Target, a bacterial DUF72 domain-containing protein: MQRRELEYLSRQMNSAEINGSFYSLQRPERYRAWVEQTPDGFVFAVKGGRYITHMKQLRDVEVPLANFFASGVLALGEKLGPILWQLPPRLVFDAERLRAFFDLLPRTTQAAAELAKKHDDKLKGEPHTDSGPERPLRYALEVRHPSFRSPEFFDLLRGNGIASVVADSAGTWITLEEVTADFVYVRLHGDEELYASGYSEQALQRWAEKIRKWQDGKRDAYVYFDNDIKVKAPGDAIRLAEILS

Starting binder, a 125-residue nanobody: QVQLVESGGGVVQPGRSLRLSCAASGSKYSLEVMGWYRQAPGKQRELVASISSGDGSTNYADSVKGRFTISRDNSKNTMYLQMNSLKPEDTAVYYCYAIYLLELPGVSPAVANYWGQGTQVTVSS

In silico complex, binder last:
């Protein structure tokens, strides 16, 4: 029990979420630089592109997905963690749309490399289509529309092994706290003020208790702070990791 | 790459003192916290003491308060643990650890832990 807790906590401290990938396709040399600049055992979650989630709203995205993977995601190698798809607040739950999207998602690095070969000319520079050794790929979905508070949605996620993101948005959007995969993905956007407020000691203790419960001694937890307008995220991340140790 | 090198461990009699050192090197990143953990045979690794780079605040395990003092030499990027009034129950491998803030373009601010290889402290009559 304690050894497993220590293993899970190390991932929380030696981990980061790549967010630049949300705004634009990156290049393979950027991903390789991130690998070189971090210690062994470091893990990167990768935020999927807003073109896929916000512009296309998950429709007709096979080539956009190919571009995303070809841009260098697989160059992270052993440091590649879950891929996050964050949906816009106005996108309602639509089971057929989600099933179609999930069916496109490669579940291994080998399948992702094959998909990456279908990229188009929106990539600048040399694409990265090498799978490396075969590894499973993990996905997390963050939703913001109230219609996703639904047993059907959670059953769909469980059937696909996709994690429902637990997001704290200071009351701005819905909070879902369902465990739907063999890992947990948490995003902390601010306790009292979206993207800006820090977390009190009491709030961090409460989050630590929840995360331990969701881990249930067997699940990885990926926890990222996005409350950095007032430079609070690094301190909150350090403190939460200390509490969870 | 960041390296943490411990020194100062050894065998001493109860009631005596030891001073552990940890030198941090090889980093362009911001060092936020340094500290010591220890692990006795068959037991979990436990926090002994830590010191923050920001405000210099310290934290101590209850079992060492009043006996151990953590300090940092800012000019040498080196941390020390002065261990006075040593007891047999202080026998353990002592690990230096450090928490760095990593600032990477296109990535949210991240923190990383680094650990030293450990130094043995044995307190026996």
């Amino acid at each position: 029990m304690q050894r497993r807790e220590l293993e899970y906590l190390s991932r929380q401290m030696n981990s980061a979420e790549i967010n630049g990938s949300f705004y634009s396709l990156q290049r393979p040399e950027r991903y390789r630089a991130w690998v070189e600049q971090t210690p062994d055992g470091f893990v990167f979650a990768v935020k999927g592109g807003r073109y896929i989630t916000h512009m296309k709203q998950l429709r007709d995205v096979e080539v956009p997905l190919a571009n995303f993977f070809a841009s260098g995601v697989l160059a992270l190698g052993e440091k590649l963690g879950p891929i996050l798809w964050q949906l816009p607040p106005r996108l309602v739950f639509d089971a057929e749309r989600l099933r179609a999207f999930f069916d496109l998602l490669p579940r291994t690095t080998q399948a992702a490399a094959e998909l990456a070969k279908k990229h188009d000319d929106k990539l600048k520079g040399e694409p990265h289509t090498d799978s490396g050794p075969e590894r499973p790929l993990r996905y997390a979905l963050e939703v913001r529309h109230p219609s996703f508070r639904s047993p059907e949605f959670f059953d769909l996620l469980r059937g696909n092994g996709i994690a429902s993101v637990v997001a704290d948005s200071a009351g701005t959007w819905i909070t879902l706290e369902e465990v739907t995969a063999d890992f947990v993905y948490v995003r902390l956007h601010g306790d009292e003020e979206l993207y800006a407020s820090g977390y009190s000691e009491q709030a961090l203790q409460r989050w630590a208790e929840k995360i331990r419960k969701w881990q249930d001694g067997k699940r990885d937890a990926y926890v990222y702070f996005d409350n950095d307008i007032k430079v609070k995220a690094p301190g909150d991340a350090i403190r939460l990791a200390e509490i969870l140790s | 790459q960041v390296q943490l090198v411990e020194s100062g461990g050894g065998v001493v009699q109860p009631g005596r003192s030891l001073r552990l050192s940890c030198a941090a090197s090889g980093s362009k990143y911001s060092l936020e916290v340094m500290g010591w953990y220890r692990q006795a045979p068959g037991k979990q690794r436990e926090l002994v003491a830590s010191i923050s780079s920001g405000d210099g605040s310290t934290n101590y395990a209850d079992s060492v308060k009043g006996r151990f003092t953590i300090s940092r030499d800012n000019s040498k990027n080196t941390m020390y643990l002065q261990m006075n009034s040593l007891k047999p129950e202080d026998t353990a491998v002592y690990y230096c650890y450090a928490i760095y803030l990593l600032e990477l373009p296109g990535v949210s601010p991240a923190v990383a832990n680094y650990w030293g290889q450990g130094t043995q402290v044995t307190v026996s009559s």

The site includes a target strand running from Ser15 to Ile18, a largely nonpolar patch around Trp34, Pro39, Phe42 and Phe44, and a helix bearing Pro234, Ile238 and Glu242. The binder meets it mainly through CDR3. Numbering is sequential along each chain and follows no antibody scheme. All structures and binding effects here are computed, not measured. Each design is built from and compared with the reference, the best design so far, which is initially the starting binder.

Swapping Pro109 to Tyr and Val111 to Glu in CDR3 is predicted to leave a much weaker binder. In the reference, Pro109 rests against target Asp228 and Pro234, and Val111 against target Met13 and Ile238. The new design cannot be placed reliably. Burying a charge among nonpolar side chains is a plausible cause, but the two swaps are not separated.

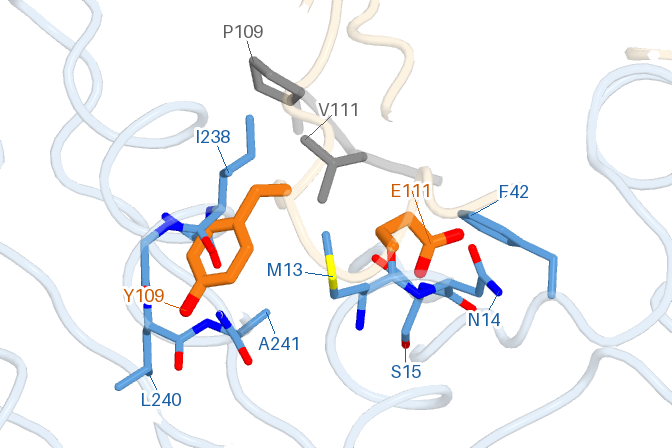
Pro109 to Tyr and Val111 to Glu, overlaid on the reference pose near target Met13 and Ile238, with old side chains gray, new ones orange and target residues blue. In every panel, a dashed line is a polar contact in that particular model; the discussion ignores those that don't recur across predictions.

Checked in silico, Leu104 to Phe in CDR3 looks like a wash. The ring keeps leucine's contacts with target Trp34 and Gln37 and trades Phe44 for Thr38, while binder Pro105 loses its backbone hydrogen bond to Trp34. The patch seems to accept a larger hydrophobic group without rewarding it, and Leu104 stays.

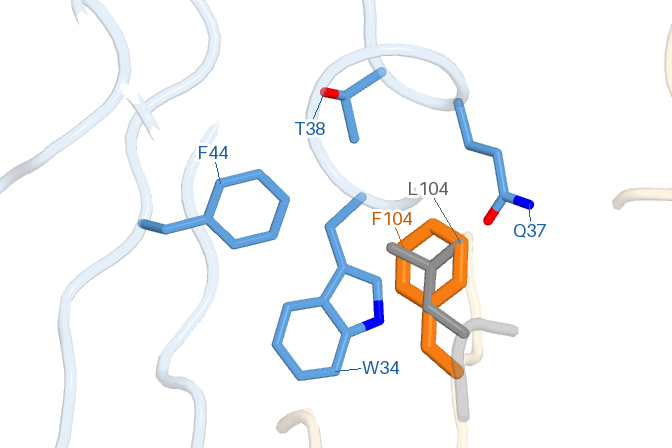
Leu104 to Phe beside target Trp34, Gln37, Thr38 and Phe44.

Ala110 to Ile in CDR3 is predicted to be highly unfavorable for binding. The alanine methyl group lies against target Phe42, and with isoleucine no dependable binding mode emerges. There is probably too little room here for a larger, branched side chain.

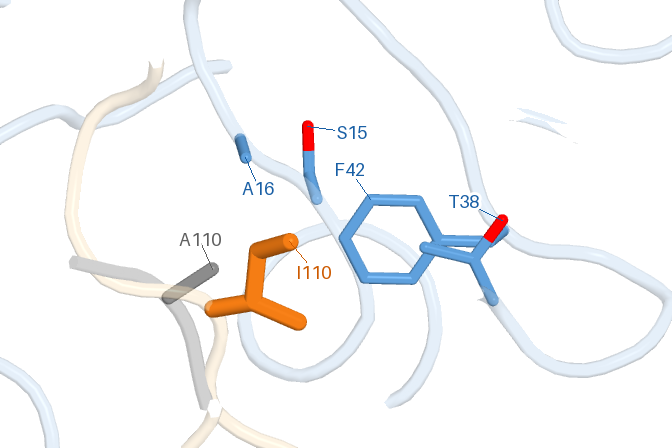
Ala110 to Ile beside target Ser15, Ala16, Thr38 and Phe42.

With Gly106 changed to Ser in CDR3, the modelled hold on the target is neither tighter nor looser. Either residue pairs its backbone with those of target Asn19 and Gly20, so a small side chain appears to fit. Binder Tyr29, Tyr97 and Ile99 pick up contacts with target Pro39, Ser245 and Ala241, respectively, to no net benefit. The reference keeps glycine.

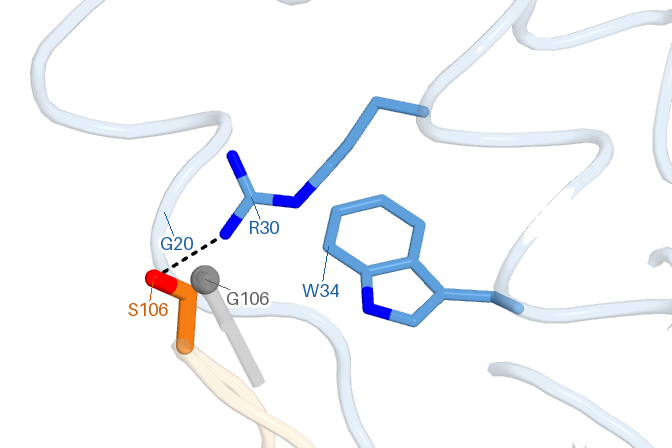
Gly106 to Ser beside target Gly20, Arg30 and Trp34.

Swapping Gly106 to Ile is expected to weaken binding greatly. Where glycine bonds to the backbone of target Asn19 and Gly20, the isoleucine design has no trustworthy placement. Since serine is tolerated, the likely problem is branched bulk next to closely paired backbones.

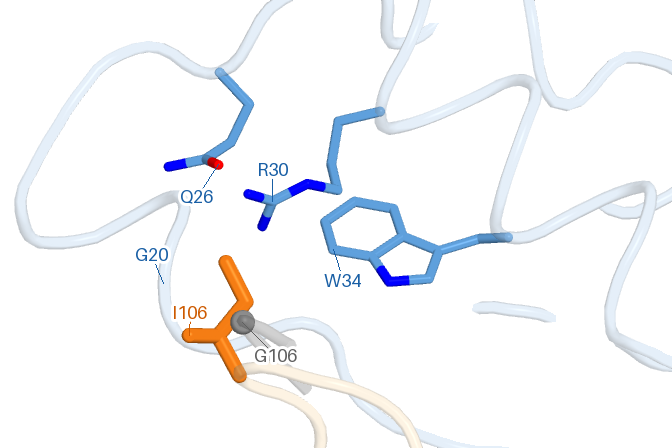
Gly106 to Ile beside target Gly20, Gln26, Arg30 and Trp34.

In silico, Val107 to Tyr with Val111 to Phe looks like a major downgrade. These CDR3 valines sit against target Trp34 and against Met13 and Ile238, respectively, and the aromatic design yields no convincing complex. Either ring, or both, may overfill a space suited to valine.

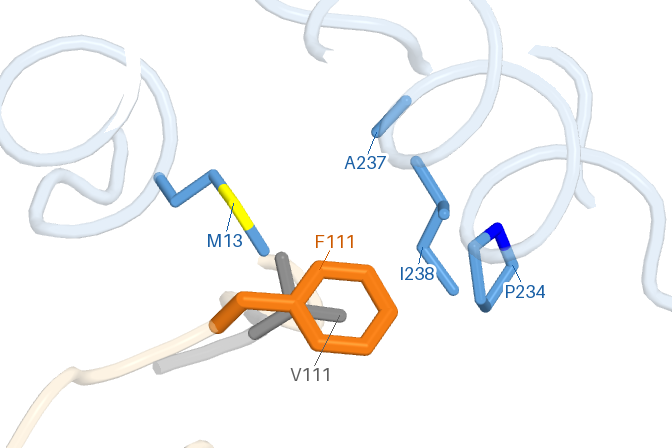
Val111 to Phe beside target Met13, Pro234, Ala237 and Ile238.

Glu32 to Gln in CDR1 is computed to be favorable for binding. Both side chains touch target Ile238, while the contact with target Pro234 passes from binder Pro109 to Val111. These small shifts do not clearly explain the gain. A neutral amide may be easier than a carboxylate to hold against a nonpolar residue, on a helix that also carries the acidic Glu242. This design becomes the reference.

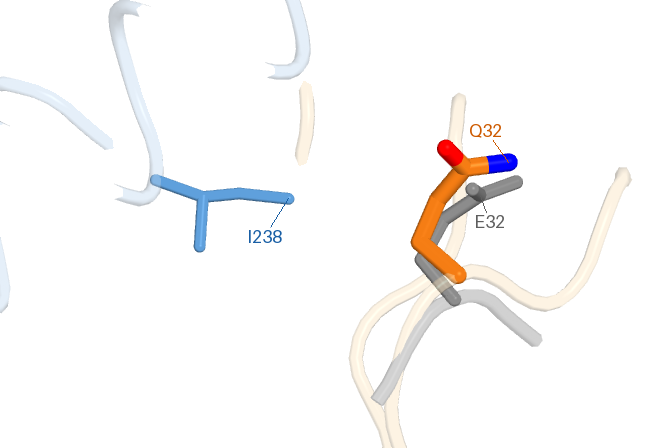
Glu32 to Gln beside target Ile238.

With Asn113 changed to Asp in CDR3, the predicted hold is looser. Aspartate preserves the contact with target Met13 and the backbone hydrogen bond to target Asn14, and even adds a hydrogen bond to Asn14. The contacts therefore do not account for the loss, which may reflect the cost of partly burying a charge.

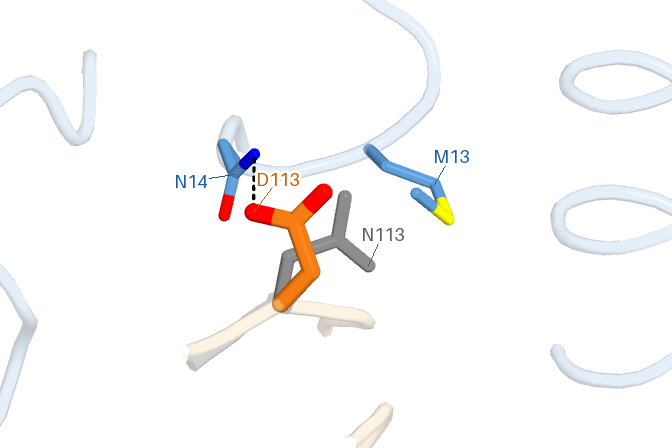
Asn113 to Asp beside target Met13 and Asn14.

Swapping Val33 to Thr in CDR1 and Gly106 to Asp is predicted to leave a weaker binder. Position 33 has no persistent target contact in either form. Asp106 retains the backbone pairing, leans on target Gly20 and forms a salt bridge with target Arg30, while binder Val107 reaches target Ile18. The salt bridge may not repay the cost of stripping water from aspartate, though an effect of Thr33 within the binder cannot be excluded.

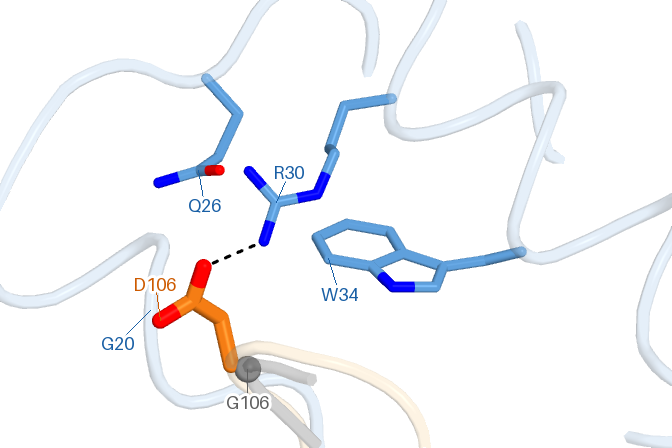
Gly106 to Asp beside target Gly20, Gln26, Arg30 and Trp34.

Checked computationally, Pro109 to Arg with Asn113 to Ser comes out about even. Proline only grazes target Asp228 in the reference, whereas arginine lies against it and forms a salt bridge. Ser113 gains hydrogen bonding to target Asn14 but gives up target Met13. The effects may cancel or may both be small, and neither swap is kept.

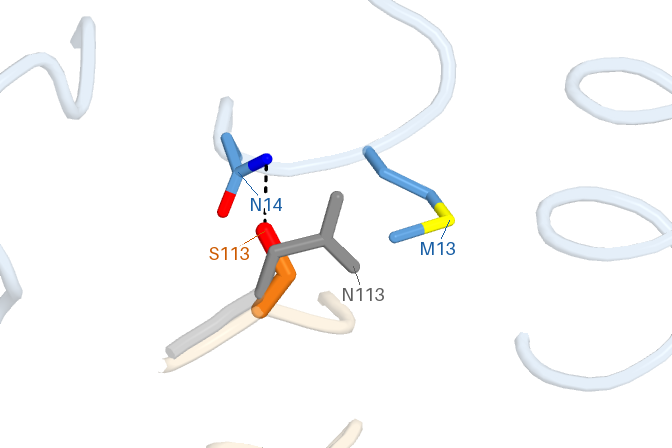
Asn113 to Ser beside target Met13 and Asn14.

Leu104 to Asp is modelled as unfavorable for binding. Leucine covers target Trp34, Gln37 and Phe44, but aspartate merely brushes Trp34 and Gln37. Binder Tyr29 also loses its hydrogen bond to the Gln37 backbone, and binder Ile99 leaves target Met13 and Ile238. Given that phenylalanine is tolerated, this position appears to need nonpolar surface.

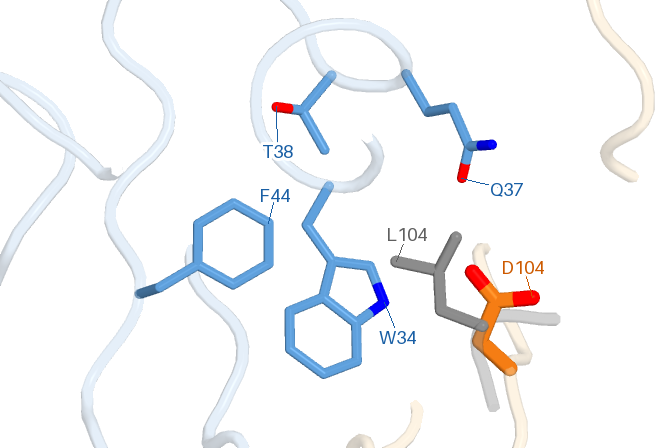
Leu104 to Asp beside target Trp34, Gln37, Thr38 and Phe44.

With Leu102 changed to Phe and Val111 to Glu in CDR3, the computed hold is far looser. In the reference, Leu102 contacts target Thr38 and Phe42, and Val111 sits among target Met13, Pro234 and Ile238 while pairing with the backbone of Asn14. The new design's position is uncertain. Every design that replaces Val111 fares this way, which implicates that position, although it is never swapped alone.

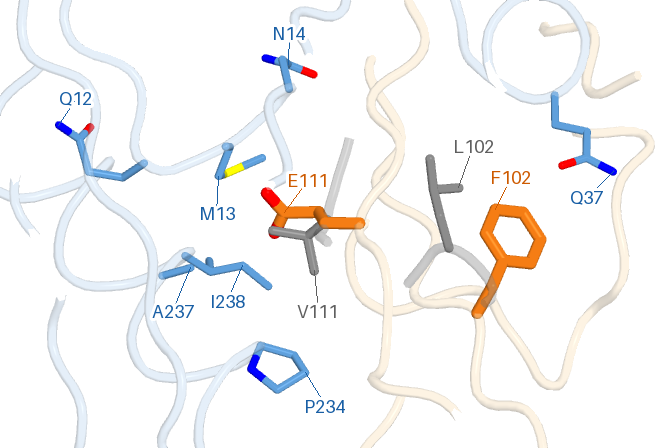
Leu102 to Phe and Val111 to Glu, overlaid on the reference pose near target Met13, Asn14, Gln37 and Ile238.

Swapping Val107 to Thr and Ala112 to Leu in CDR3 is expected to give a stronger binder. Threonine, similar in shape to valine, stays on target Trp34 and exchanges Phe44 for Ile18. Leucine meets target Pro39 and Phe42 as alanine does, perhaps covering them more fully. Binder Gln1 and Ile99 now touch target Pro39 and Glu242, respectively, and the binder's Pro105 backbone bonds to target Arg30. Binder Tyr29 loses its bond to target Gln37, and Ile99 and Val111 lose target Met13. Neither swap can be credited alone, and both enter the reference.

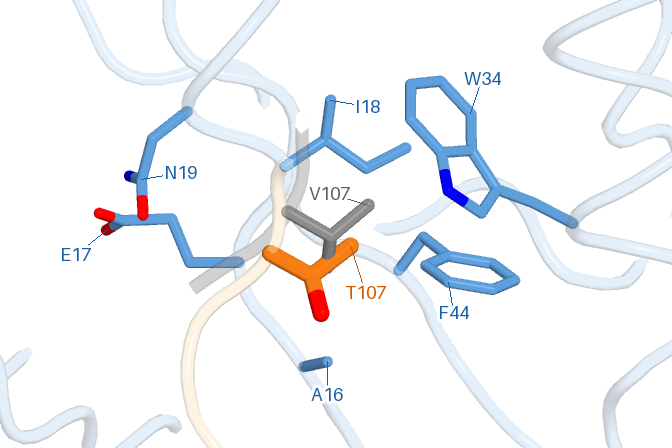
Val107 to Thr beside target Ile18, Trp34 and Phe44.

In silico, Tyr97 to Trp with Ile99 to Leu, at the start of CDR3, looks like an upgrade. Tyrosine has no lasting target contact, whereas the larger tryptophan reaches target Glu242 and Ser245. Leu99 keeps target Glu242 and adds Ala241, and binder Val111 regains target Met13. Together the swaps seem to extend the interface along the end of the target helix, and both are carried forward.

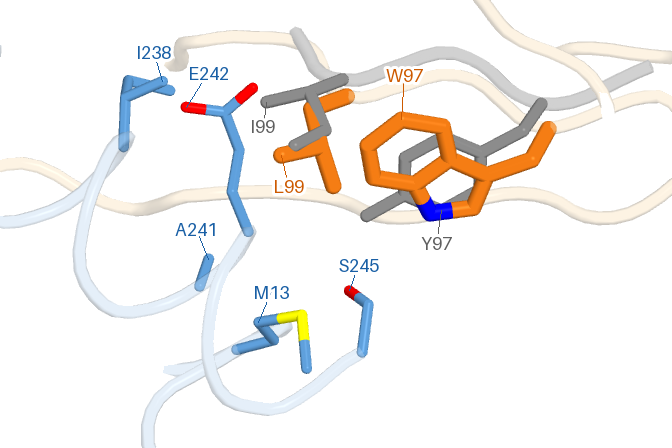
Tyr97 to Trp and Ile99 to Leu beside target Ala241, Glu242 and Ser245.

With Leu101 changed to Tyr and Gly106 to Arg in CDR3, the predicted hold loosens. Tyr101 adds target Ile238 to leucine's contact with Pro234, and Arg106 keeps the backbone pairing while resting on target Gly20. Binder Trp97 gains a hydrogen bond to target Ser245. However, binder Leu104 shifts from target Trp34 to Thr38 and Phe42, and binder Pro105 and Val111 lose target Arg30 and Met13, respectively. Added bulk at either position may unseat the loop.

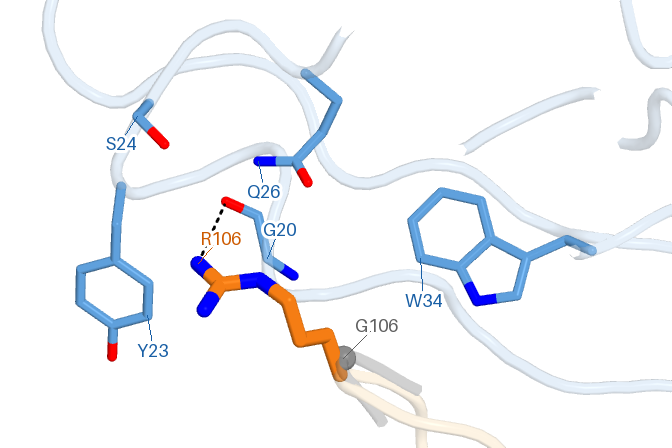
Gly106 to Arg beside target Gly20, Tyr23, Ser24, Gln26 and Trp34.

The best design combines Glu32 to Gln, Tyr97 to Trp, Ile99 to Leu, Val107 to Thr and Ala112 to Leu. It is predicted to bind far better than the starting binder, and its interface is modelled with confidence.

Final binder: QVQLVESGGGVVQPGRSLRLSCAASGSKYSLQVMGWYRQAPGKQRELVASISSGDGSTNYADSVKGRFTISRDNSKNTMYLQMNSLKPEDTAVYYCWALYLLELPGTSPAVLNYWGQGTQVTVSS

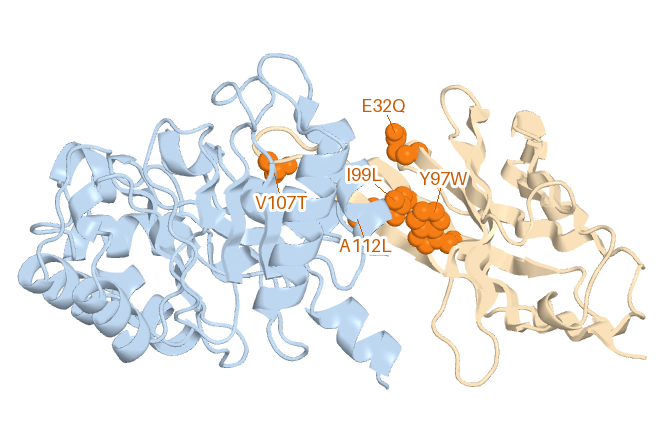
The final complex, with the target pale blue, the binder pale orange and side chains that differ from the start as orange spheres.

The predictions favor a CDR3 whose backbone pairs with the target at binder positions 106, 108 and 111, flanked by closely fitting side chains. That means glycine or serine at 106, alanine at 110, a hydrophobic residue at 104 and, judging from paired swaps, compact threonine at 107 and valine at 111. Neutral glutamine is preferred to glutamate at 32. Leucine at 112 over target Pro39 and Phe42, and tryptophan at 97 with leucine at 99 near target Glu242, are favored in the combinations tried. The predictions argue against bulk at 106 and 110, aspartate at 104 and 113, and probably charge at 106 or 111 and aromatic rings at 107 or 111. An added salt bridge or hydrogen bond is not in itself a sign of tighter predicted binding.